Researcher: The surface this binder covers is mostly loops, rich in arginine and lysine, with a few exposed hydrophobic side chains. It belongs to a bacterial TIGR02453 family protein, and the binder is a helical minibinder of 86 residues.

The target sequence is: MAEQPYFHASLFQFLVDLRFNNDREWFQANKKRYESEVRDPMLRFIADVGPHLETVSKRFVADPRPRGGSLFRIHRDVRFSKDKSPYKTNVGAHFRHEVGRDVHAPGFYLHLEPGQVFIAGGVWHPSGSALTKIRDAIVENPKAWQQATSSPVFCAVASMGGDSLKRPPKGYEPDHPLIEELKRKDFIAHADFSEEQACAPDFMDVFTQTCQAFAPMAKFLTTALELPW

The starting binder is: MSEDESFEEELLKNPLSHLMMQVDYKLDDLFPEEESDEYFMDISAYGAMLSLEDQRKVLKEILKSNPEEIRKIVKKIVKKLEEAAQ

Here is the predicted structure of the unmutated complex.
């Protein structure tokens, strides 16, 4: 039974307004709108999601602190972008594995952006050794990986995303049956939704069911990285 | 040799993204909201001016530093950003 919506159209409207007024002066003048219409709704979602994530695995963290928790800061990292505007036009929350702030650990992610709402899960930007462990696990257990990423349950809501190499990685057979999986730089499932779905009273259920659909893939990756599930 | 030169570049960027995430957490752990946000923006803007290896060196230095040392590093960063804007 859905209680009340977490997110409202005002969240998306603020992010649109920020897109057209992306500067420090405007943001500071409108910081109360950011807090009430964007940040606080996501913090409320984060505060409630923990028991739901436990139905997927007890190893993932939902930390509702306004800073230093699951909520990403609104400030943009401009190091690799042509767009040097200071603020993101999205709000995101990361539910990482309990190993803390180890960026090689799996996680789930909620992204709210005008015209782009998605839920993701997996391993974002694995390091060289973590990447090798995942690739070796795919080579050693190809059927388990295929079942996790190609099952009817997974494919009904999700697809694999992320970046890949143009050529086969060194140390792996170029004609391996799963060579396209071995070429991945990221191991991330994602599922797309509408703004209307994000604002629906049952979106917590949608989030939970989506993470459950990712779970065989996330478990494969967690096990490959020698972490508890 | 691989024709995919971007492979090595992408590997360098992956560690840099991880380092920046660690810096992000550290800034929030050590500084009040306004300072943490300003330092994050300054570090990011400065990093955009650097080679990938120099970014790595700066981020690692910040991660090894206490709050007083970080304030000094950021002060130097701000000076360099101001010089580049002229």

How does the binder sit there?

Modeller: Its first helix runs from target L165 past V103 to R73, its second follows the target loop from R73 to R79, and its third reaches target R79 and F80. The structures and binding effects are all computed, with no experimental measurements behind them.

Researcher: Take each binder substitution against the current lead, initially the starting design. What does S44W do?

Modeller: S44, in the second helix, hydrogen-bonds to target D77 and the backbone of V78. With tryptophan, predicted affinity is far lower, and the binder cannot be placed reliably. Probably the large ring cannot fit where a small hydroxyl meets the loop.

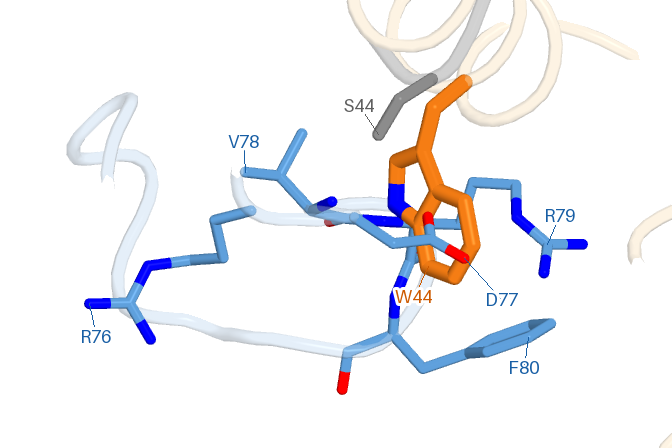
S44W is laid onto the earlier pose, with the old side chain in gray, the new one in orange and target residues R76 to F80 in blue. Only one of the repeated predictions is pictured each time, with dashes for its possible hydrogen bonds; the text goes by what most predictions agree on, which may be fewer bonds.

Researcher: And S36D, on the same helix?

Modeller: S36 forms a hydrogen bond with target R73. The variant has much lower predicted affinity and no dependable binding geometry. An acid beside arginine sounds attractive, but binder D24, D28 and D37 already pair with R73, so another may crowd like charges together.

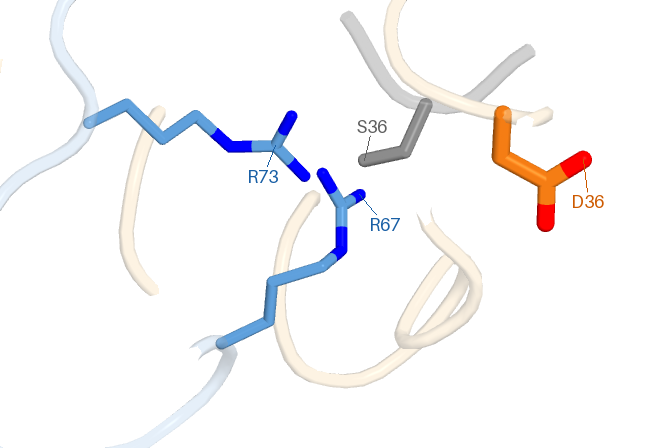
S36D is shown with target R67 and R73.

Researcher: What about F7V, in the first helix?

Modeller: F7 rests against target L165. Predicted affinity is higher with valine, and this variant becomes the current lead. V7 still touches L165, binder L11 now meets target K185, and binder D24 loses its packing against R73 while keeping the salt bridge. A smaller hydrophobic group may let this end of the helix settle more comfortably.

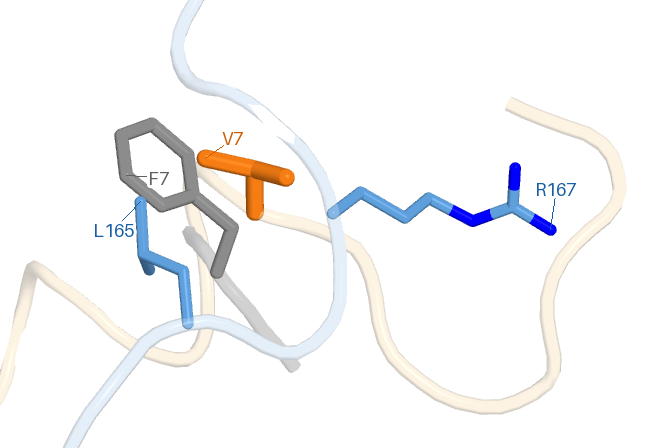
F7V appears beside target L165 and R167.

Researcher: With V7 in place, how does the charge reversal E10R fare?

Modeller: In the current lead, E10 on the first helix has no persistent target partner. Predicted affinity comes out lower. The arginine lies against target Q116 and F118 and forms a salt bridge with D192, but the binder shifts. Despite gains elsewhere, its L11 leaves target K185 and its N14 no longer packs against H125. The new pairing seems to draw it into a poorer overall fit.

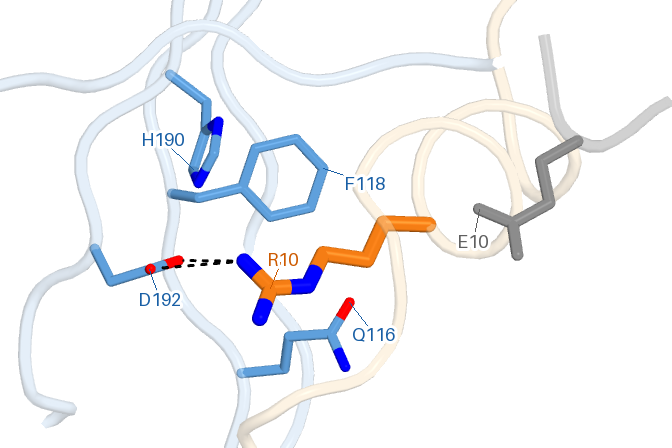
E10R is shown with target Q116, F118, H190 and D192, the old binder laid onto the new pose.

Researcher: What happens with M41I?

Modeller: M41 reaches from the second helix to target R24, H75 and P86. Isoleucine gives far lower predicted affinity, and the binder's placement becomes uncertain. Both residues are hydrophobic, so the likely issue is shape: a short, branched side chain lacks methionine's flexible reach.

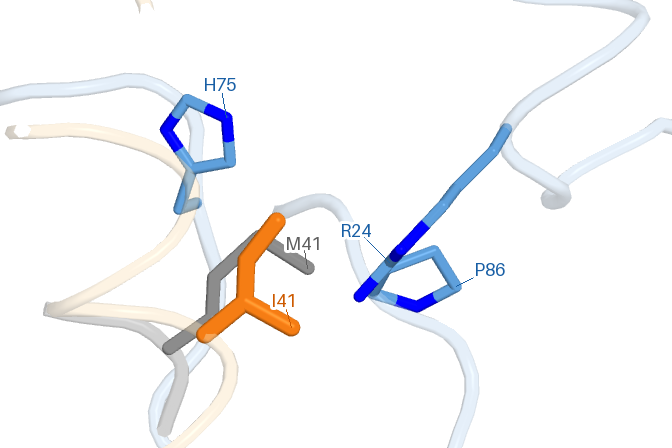
M41I is drawn among target R24, H75 and P86.

Researcher: And L59D, in the third helix?

Modeller: L59 only grazes target R79. Here predicted affinity is lower. Aspartate does form a salt bridge with R79, but binder Q55 loses its hydrogen bond to that arginine, and binder K13 and L52 come away from target F80. The new charge pair apparently fails to repay the disturbance around it.

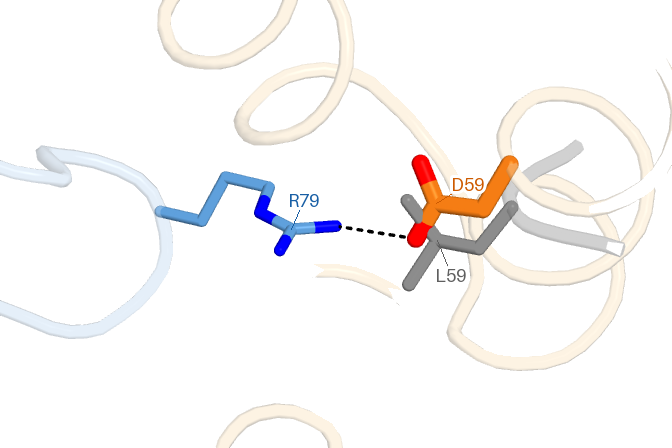
L59D is shown next to target R79.

Researcher: How about M20R?

Modeller: M20, on the first helix, lies against target R79. The substitution leaves predicted affinity far lower. The new arginine touches target D77 and R79, pairing with the acid but bringing its positive charge close to R79. The binder moves, losing packing at target F80, H125 and K185. Repulsion from R79 plausibly contributes.

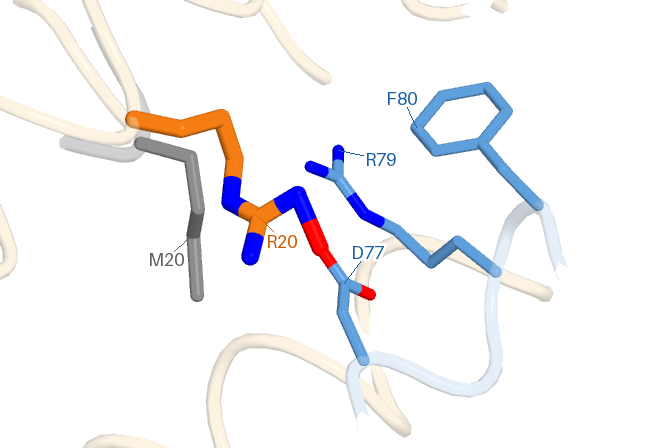
M20R appears with target D77, R79 and F80.

Researcher: What does the opposite charge, M20E, do?

Modeller: It replaces the same methionine contact with target R79, and predicted affinity is again much lower. Glutamate forms a salt bridge with R79 but sits close to target D77, and the binder shifts, giving up packing at F80 and H125. With opposite target charges side by side, either binder charge meets a repelling neighbour, which may be why neutral methionine suits the spot.

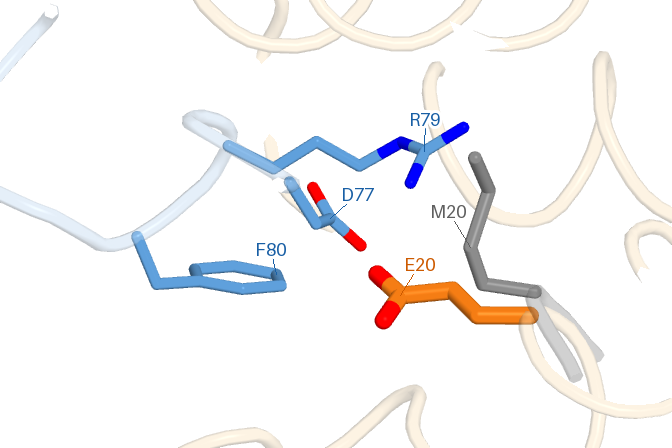
M20E appears with target D77, R79 and F80.

Researcher: What comes of F40T, in the second helix?

Modeller: The F40 ring sits against target R73, H75 and D77. Predicted affinity is far lower with threonine, and no trustworthy arrangement of the complex emerges. So small a side chain presumably cannot replace the broad surface that supports this loop.

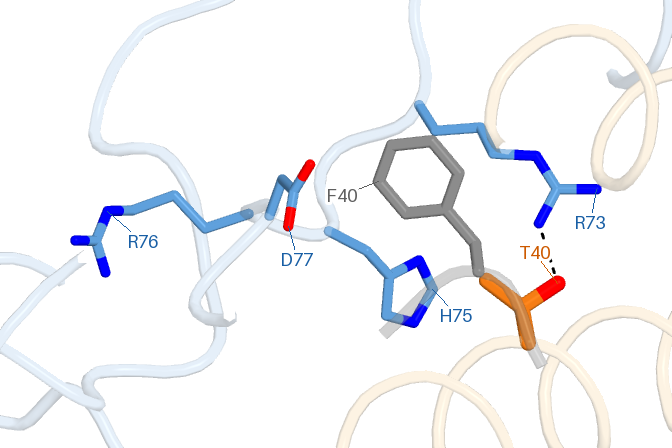
F40T is shown with target R73, H75, R76 and D77.

Researcher: And S17N, in the first helix?

Modeller: S17 makes only glancing contact with target R79 and H125. Asparagine brings higher predicted affinity, so the current lead becomes F7V+S17N. N17 hydrogen-bonds to R79, suggesting that the longer amide spans a gap that serine cannot, without adding charge.

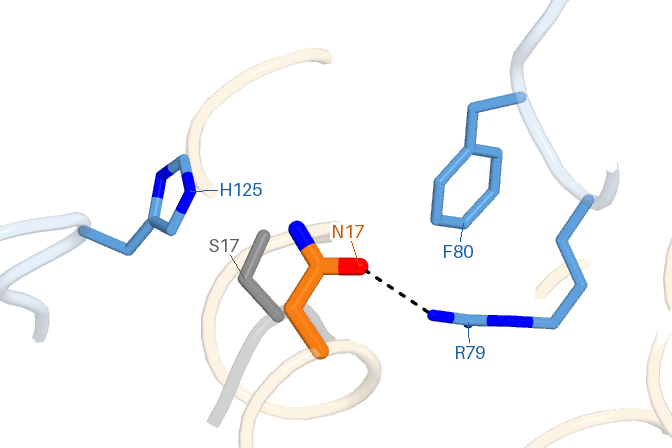
S17N is drawn with target R79, F80 and H125.

Researcher: On that background, what does D37P do?

Modeller: D37, in the second helix, forms salt bridges with target R67 and R73 and touches H75. The result is far lower predicted affinity. Proline keeps only the H75 contact, and the binder repositions, gaining salt bridges to target R24 and R39 but losing contacts at L165, H125 and R101. Proline may distort the helix, and it offers R73 no polar side chain.

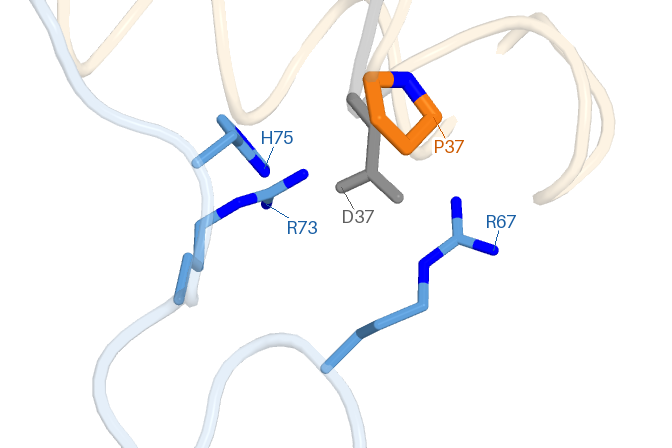
D37P is shown near target R67, R73 and H75.

Researcher: What about P15E?

Modeller: P15 sits in the first helix with no lasting target contact. Predicted affinity is higher, making F7V+P15E+S17N the current lead. E15 has no regular partner either, so direct contacts do not explain the gain. Elsewhere, binder E3 hydrogen-bonds to the backbone of target K166 and R167, and binder E10 packs against K185, while binder V7 leaves L165 and D37 loses its salt bridge to R67. Removing proline might allow a more regular helix, and the added negative charge might suit this basic surface.

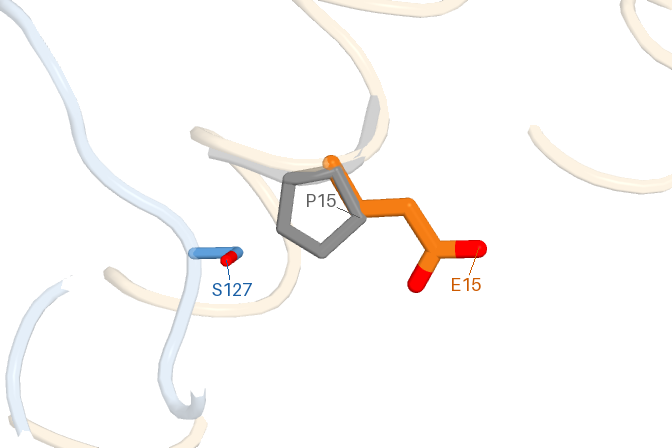
P15E is shown with target S127.

Researcher: Does the longer acid in D24E matter?

Modeller: D24, on the first helix, holds target R73 through a salt bridge and a backbone hydrogen bond. Predicted affinity is about the same, so D24 stays. Glutamate keeps the salt bridge and trades the hydrogen bond for packing against R73, apparently an even exchange.

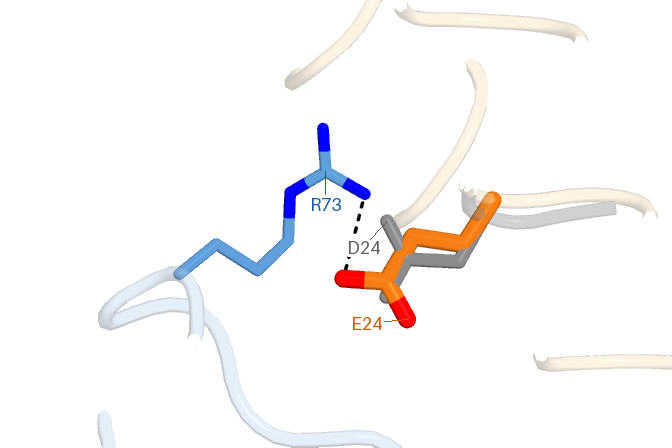
D24E appears beside target R73.

Researcher: And removing a charge, with D37N?

Modeller: D37 now pairs with target R73 and rests against H75. There is little change in predicted affinity, and the current lead stands. Asparagine hydrogen-bonds to R73 and retains the H75 contact. The charge looks dispensable in this background, which suggests that proline's cost comes from its backbone constraint or its lack of a polar group.

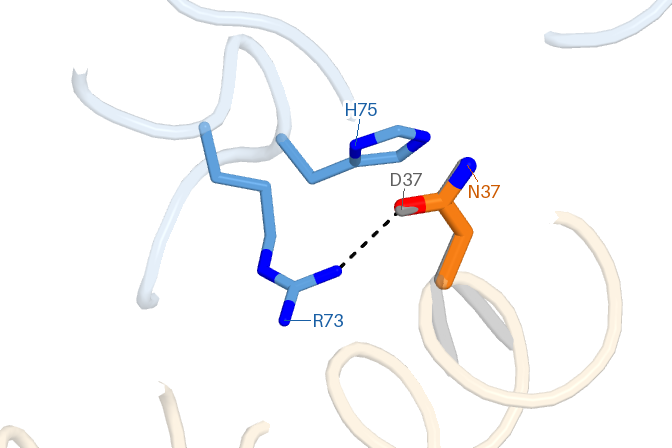
D37N is drawn with target R73 and H75.

Researcher: How does H18L compare?

Modeller: H18, on the first helix, nestles against target V103 and H104. Predicted affinity is essentially level, so histidine is kept. Leucine covers the same residues, binder N14 gains contacts with target H104 and P126, and binder N17 slips off F80. The position seems to need packing more than histidine's particular chemistry.

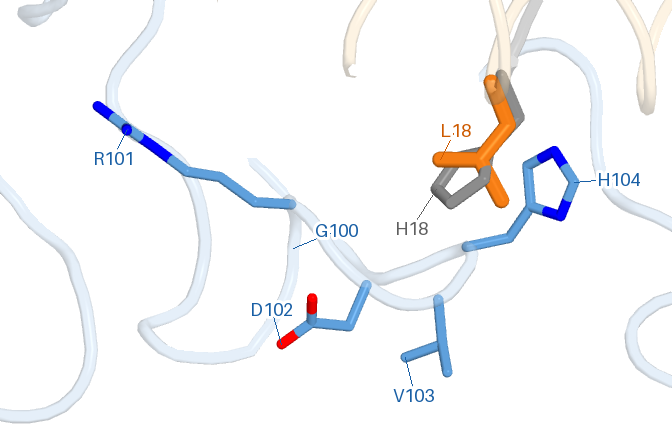
H18L is shown alongside target G100 to H104.

Researcher: What does V58I do?

Modeller: V58, in the third helix, makes no sustained contact with the target. Predicted affinity hardly moves, and the substitution is not carried forward. Isoleucine also stays clear of the target, probably leaving its extra carbon with little to contribute.

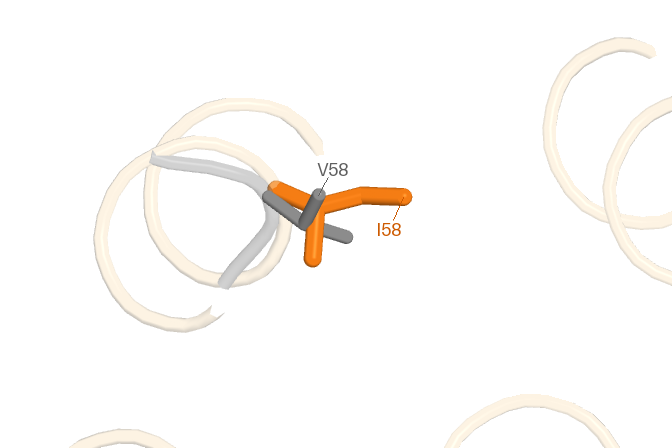
V58I is shown with no target residue close enough to be drawn.

Researcher: Which design is best overall?

Modeller: F7V+P15E+S17N, with far higher predicted affinity than the starting design and a confidently modelled interface.

Its sequence is: MSEDESVEEELLKNELNHLMMQVDYKLDDLFPEEESDEYFMDISAYGAMLSLEDQRKVLKEILKSNPEEIRKIVKKIVKKLEEAAQ

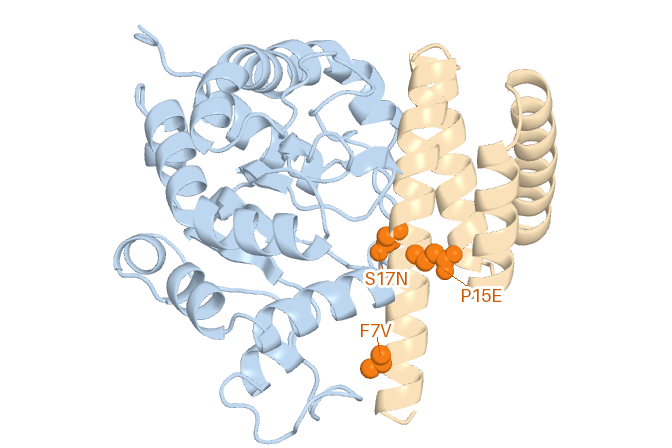
The whole final complex is shown with the target in pale blue, the binder in pale orange and the side chains that differ from the start as orange spheres.

Researcher: So what does this target want from a binder?

Modeller: The predictions favor a closely fitted second helix along the target loop from R73 to R79. On the binder, that means small hydroxyl side chains at 36 and 44, a broad aromatic ring at 40 and flexible methionine at 41. Target R73 is also served by an acid of either length at binder position 24, and by aspartate or asparagine at 37.

On the first helix, they favor the smaller hydrophobic valine at 7, glutamate over proline at 15, an amide at 17 that reaches target R79, and neutral methionine at 20. Histidine or leucine can supply the packing at 18. Binder K13, L16, L52 and Q55 surround target F80, an arrangement that looks worth preserving.

The predictions argue against bulk at binder position 44, a small residue at 40, branching at 41 and proline at 37. They also discourage adding a charge simply because an opposite one lies nearby: the new salt bridges from positions 10, 20 and 59 each come with lost contacts elsewhere and lower predicted affinity.